Client: The target is a thioesterase domain-containing protein from Betaproteobacteria: MSGKPSKRALAQLLGRSRFMRAYGFQLVSADDDSCTISMPFRRALERPGGTVNGPALMAAADCAMWMAIKRHIGIEHDAVTAELNTAFLNAARRETVYCTARILKLGKRMIYGTAECHDRRGKLFTHHSVTYARI

The starting nanobody is: QVQLQESGGGLVQAGGSLRLSCAASGSPISLYMTTWYRQAPGKQREWVATMSRDGTGYYASSVEGRFTLSRDNAKNTVYLQMNSLKPEDTAVYYCNLFDPERSYWGQGTQVTVSS

Where do they meet?

Consultant: On a face of strands and neighboring loops. Binder framework residues Y37, Q44, R45, W47 and W105 cover target L104, Y112, T114 and H127. CDR1 and CDR2 meet target E116, H118 and the loop from R120 to L124, while CDR3 reaches target S29, T36 and T100. Numbering is sequential along each chain, with no antibody scheme. All structures here, and all verdicts on whether binding gains or loses, are computed rather than measured.

Client: What does R53→L in CDR2 do?

Consultant: It comes out ahead in the prediction and becomes the baseline. The arginine hydrogen-bonds to the backbone of target R120 and rests against R121. Leucine still lies against R121 and forms a backbone-to-backbone bond with it, though binder Y58 loses its bond to target N90. Removing a positive charge beside the target's arginines plausibly helps.

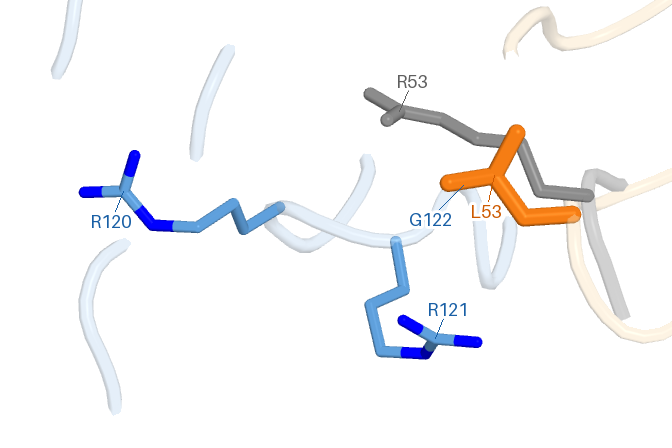
R53→L near target R120, R121 and G122, with the old side chain gray, the new one orange and the target blue. Each close-up shows one of several predicted models, with close polar atoms joined by dashes; the text follows the consensus of the predictions, so the two can differ.

Client: And M33→F in CDR1?

Consultant: Predicted affinity rises, and the swap is kept. Methionine touches target H118 and G122; phenylalanine extends to K123 and L124 as well. The broad ring probably fills the space beside glycine more fully. Binder L53 shifts its packing and backbone bond from target R121 to G122.

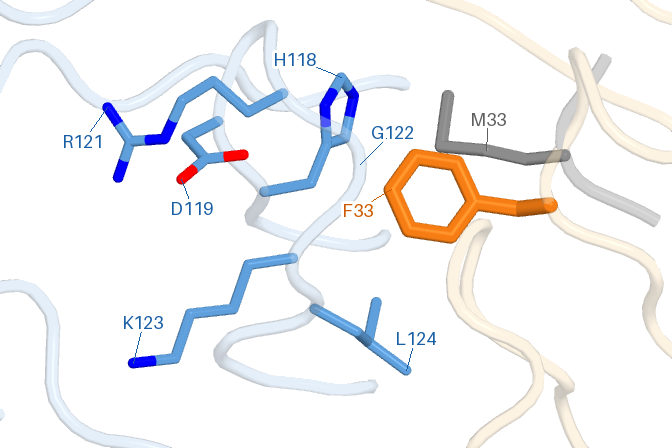
M33→F among target H118, G122, K123 and L124.

Client: What about F33→M, with Y58→F in CDR2 and R102→S in CDR3?

Consultant: The trial is strongly disfavored by the calculation, which finds no reliable placement for the binder. The swaps remove the ring at 33, the hydroxyl that in this baseline bonds to target N90, and an arginine that only grazes target S34. Their shares of the loss cannot be separated.

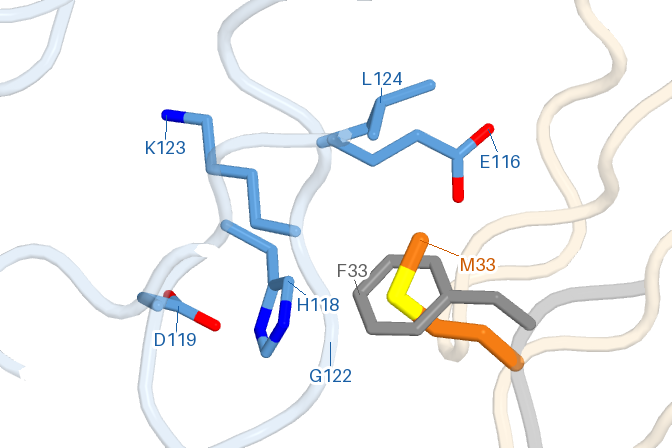
F33→M beside target H118, G122 and L124.

Client: How do L31→S in CDR1 and S52→D in CDR2 fare?

Consultant: They come out behind in the prediction. Position 31 makes no lasting contact either way. Serine 52 brushes target G122, and aspartate also skims K123 and L124, without forming a salt bridge. Binder F33, P100 and W105 lose contact with target K123, H118 and R102, respectively. An unpaired charge at the interface may be costly, but neither swap is isolated.

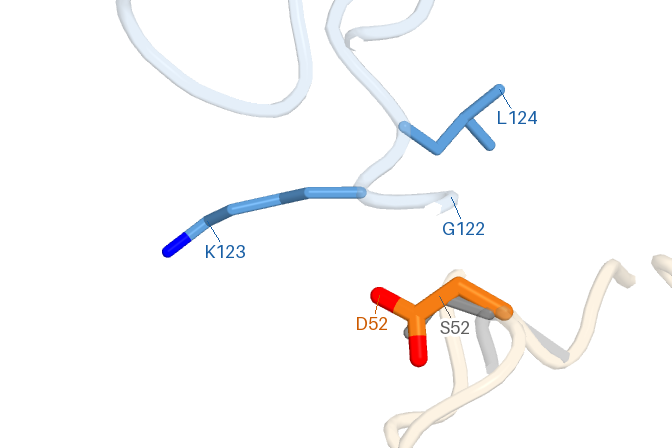
S52→D near target G122, K123 and L124.

Client: Suppose L53→F comes with P100→D and S103→G in CDR3?

Consultant: Predicted affinity falls sharply, and the binding position becomes uncertain. In the baseline, binder L53 sits against target G122, P100 touches H118 and bonds through its backbone to S29 and T36, and S103 hardly engages. Losing proline and adding glycine could loosen CDR3, though the bulkier residue at 53 may also matter.

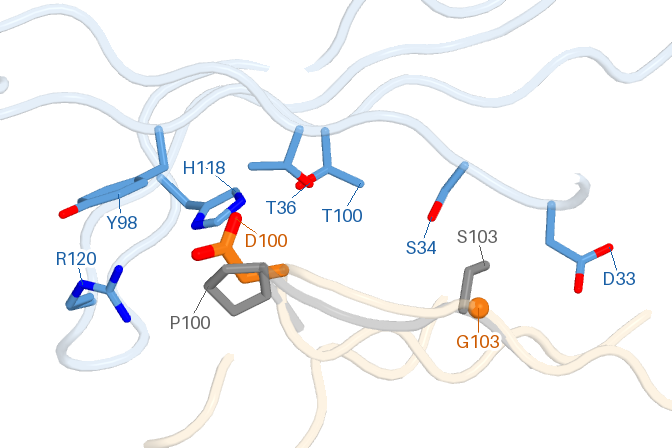
P100→D and S103→G laid onto the earlier pose, near target S34, T36 and H118.

Client: And L53→R with F98→Q in CDR3?

Consultant: That pair comes out far behind in the prediction, with no trustworthy complex. Binder F98 normally lies across target T100, E116 and H118, and glutamine offers less nonpolar surface there. The arginine also restores a positive charge near target R121, so both could contribute.

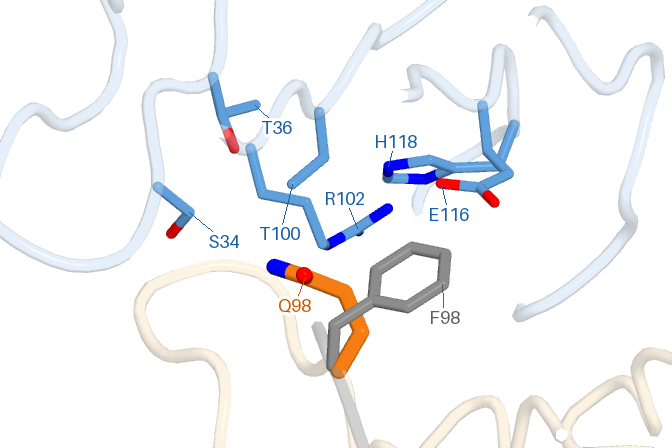
F98→Q laid onto the earlier pose, near target T100, E116 and H118.

Client: What does F33→R do alone?

Consultant: It is heavily disfavored by the calculation, and no convincing arrangement emerges. The ring that fits against target H118 and G122 through L124 gives way to a flexible, charged chain. That probably packs poorly and sits uneasily near target K123.

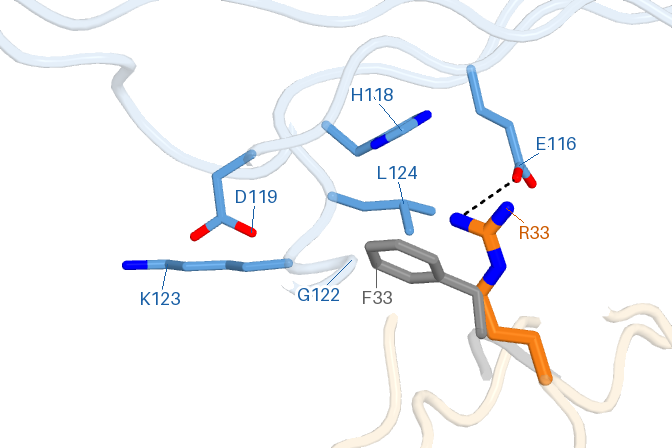
F33→R beside target H118, G122, K123 and L124.

Client: And F98→K by itself?

Consultant: Predicted affinity falls steeply, with the binder's placement unresolved. Lysine might in principle pair with target E116, but it gives up the flat cover over T100 and H118 and brings charge near target R102. Together with the glutamine trial, this suggests the spot prefers a nonpolar ring.

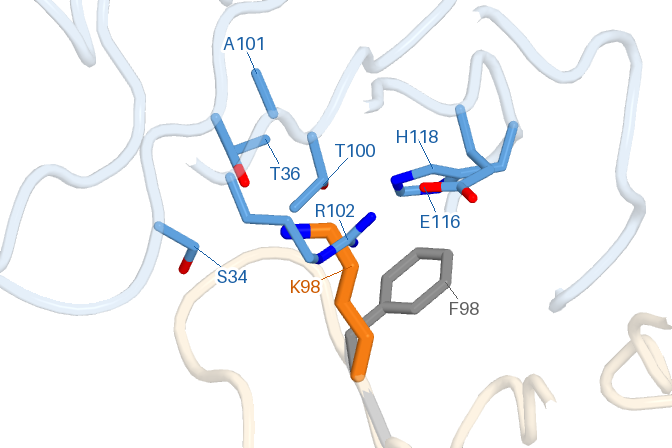
F98→K laid onto the earlier pose, near target T100, R102, E116 and H118.

Client: What happens with F33→V?

Consultant: It comes out well behind in the prediction and cannot be placed with confidence. Valine is nonpolar but short and branched, and probably cannot span target H118 to L124 as phenylalanine does. Hydrophobicity alone seems insufficient.

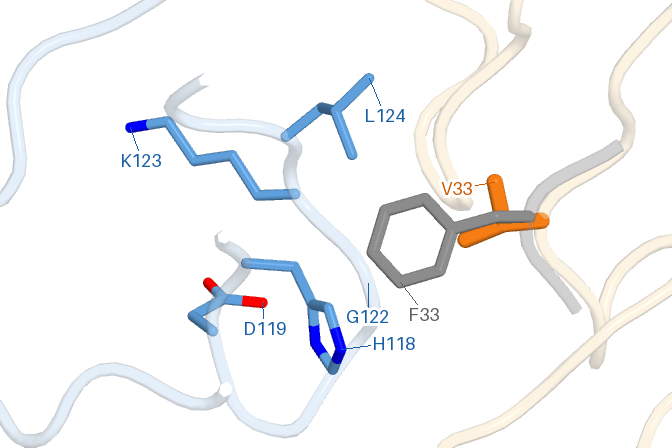
F33→V beside target H118, G122 and L124.

Client: And Y58→W in CDR2?

Consultant: The calculation strongly disfavors it and yields no dependable binding position. Tyrosine rests on target L89, N90 and L124 and hydrogen-bonds to N90. Tryptophan lacks that hydroxyl and may be too wide for the space.

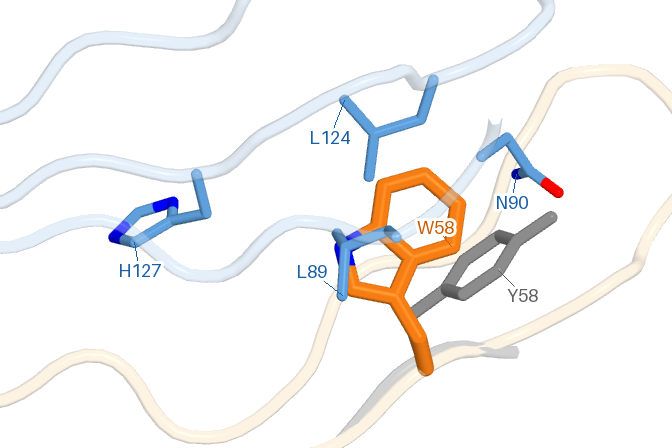
Y58→W laid onto the earlier pose, near target L89, N90 and L124.

Client: How about R102→K with S103→T, both in CDR3?

Consultant: Predicted affinity rises substantially, and both join the baseline. Binder position 102 only grazes target S34 before and after. At 103, serine's faint contacts give way to a hydrogen bond from threonine to target S34, while binder Y37 loses its contacts with target E116 and H127. Threonine's branching may steady the loop, but the swaps come together, and the contacts hardly explain so large a gain.

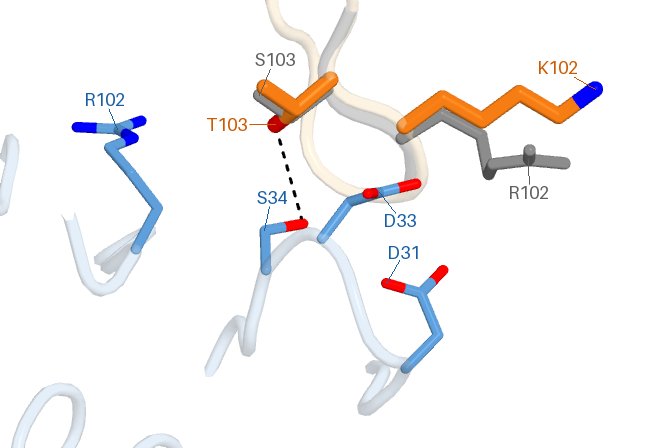
S103→T and R102→K near target D31, D33, S34 and R102.

Client: What does T50→K in CDR2 do?

Consultant: It comes out far behind in the prediction, without a credible complex. The compact threonine touches target L124, whereas lysine needs room and a partner for its charge. Target E116 is nearby, but with no dependable structure the cause stays unclear.

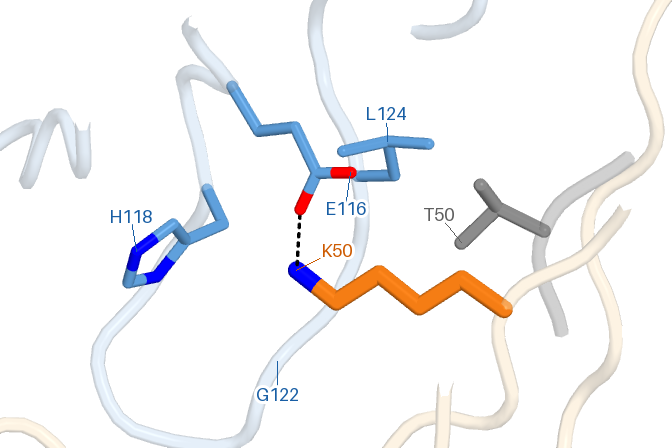
T50→K near target E116, H118, G122 and L124.

Client: And F33→R on this baseline?

Consultant: Again it is strongly disfavored by the calculation, and the placement is unreliable. The altered CDR3 apparently cannot make up for losing the ring against target H118 and the neighboring loop.

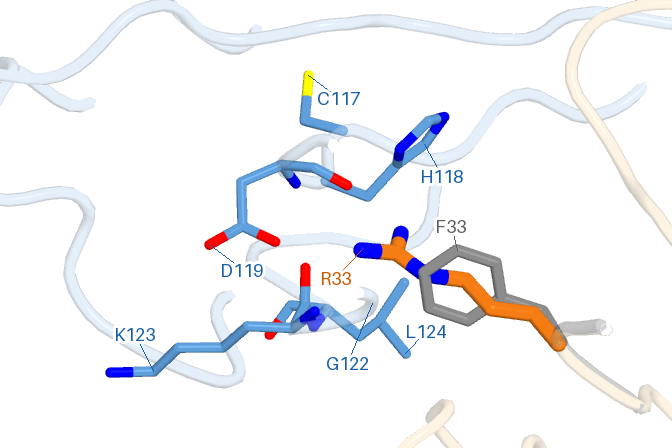
F33→R laid onto the earlier pose, near target H118, G122, K123 and L124.

Client: What about T34→V in CDR1, with T50→K and D54→E in CDR2?

Consultant: Predicted affinity falls a long way. Binder K50 keeps the contact with target L124 and forms a salt bridge with E116, and E54 forms one with R121, where aspartate had no stable contact. However, binder F33 loses target K123 and L124, and Y37 loses its bond to target T114. Position 34 stays off the target as either residue. Salt bridges evidently do not guarantee a gain.

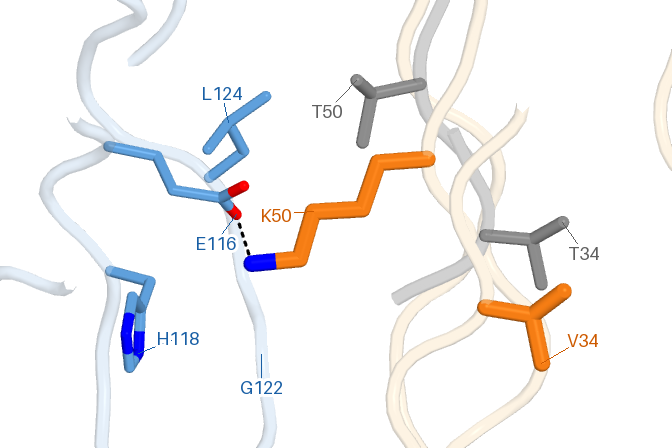
T50→K and T34→V, with target E116, H118, G122 and L124.

Client: And L31→S with T50→K and D54→E?

Consultant: This combination comes out ahead in the prediction and becomes the baseline. The same salt bridges form, and binder F33 and Y37 lose the same contacts. Here, though, the binder shifts: K50 also bonds to the backbone of target G122, F33 meets R121, and W47 gains L89 and L124. Position 31 remains off the target. This variant differs from the previous one only at 31 and 34, so those residues may act indirectly, by shaping CDR1. Lysine 50 seems to depend on its surroundings, and no single swap earns the credit.

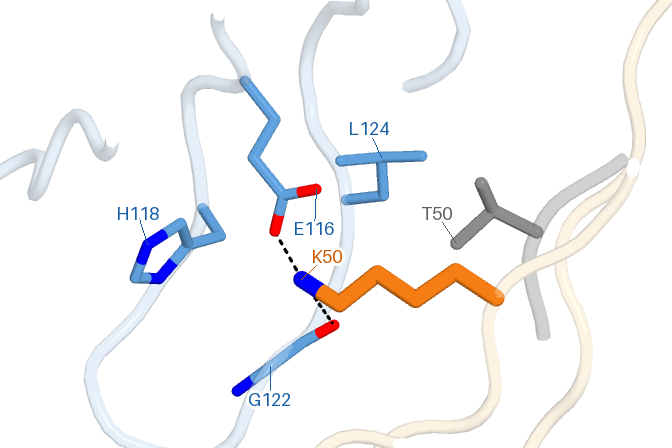
T50→K among target E116, H118, G122 and L124.

Client: Which design is best overall?

Consultant: That one, which comes out far ahead of the start in the prediction and has a confidently modelled interface. It carries L31→S, M33→F, T50→K, R53→L, D54→E, R102→K and S103→T: QVQLQESGGGLVQAGGSLRLSCAASGSPISSYFTTWYRQAPGKQREWVAKMSLEGTGYYASSVEGRFTLSRDNAKNTVYLQMNSLKPEDTAVYYCNLFDPEKTYWGQGTQVTVSS

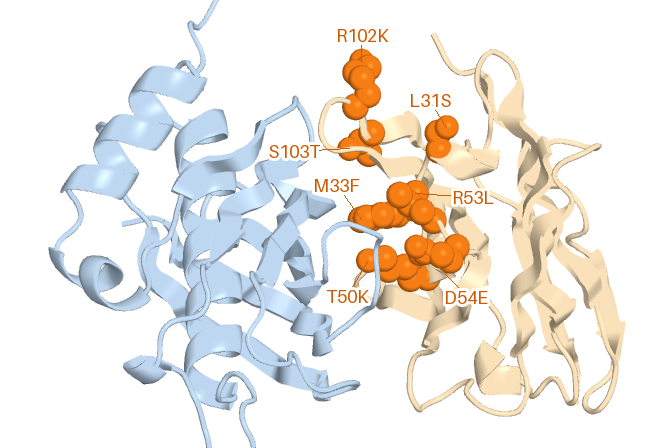
The final complex, with the target pale blue, the binder pale orange and side chains that differ from the start as orange spheres.

Client: So what does this target want from a binder?

Consultant: The predictions favor phenylalanine at binder 33, against target H118 and G122, and at 98, over target T100. They favor leucine over arginine at 53, beside target R121, and tyrosine over tryptophan at 58, on target L124. Binder Y37, Q44, R45, W47 and W105 carry the framework contact across target R102, L104, Y112 and H127, though none is varied here.

In CDR3, the favored design keeps P100, bonded through its backbone to target S29, and pairs K102 with T103, which in the final model bonds to target D31. Binder K50 and E54 complement target E116 and R121, but are favored only in the combination with serine at 31 and threonine at 34.

The predictions argue against arginine or valine at 33, lysine at 98, tryptophan at 58, and lysine at 50 on its own. They favor preserving the aromatic packing and judging each added charge together with the residues around it.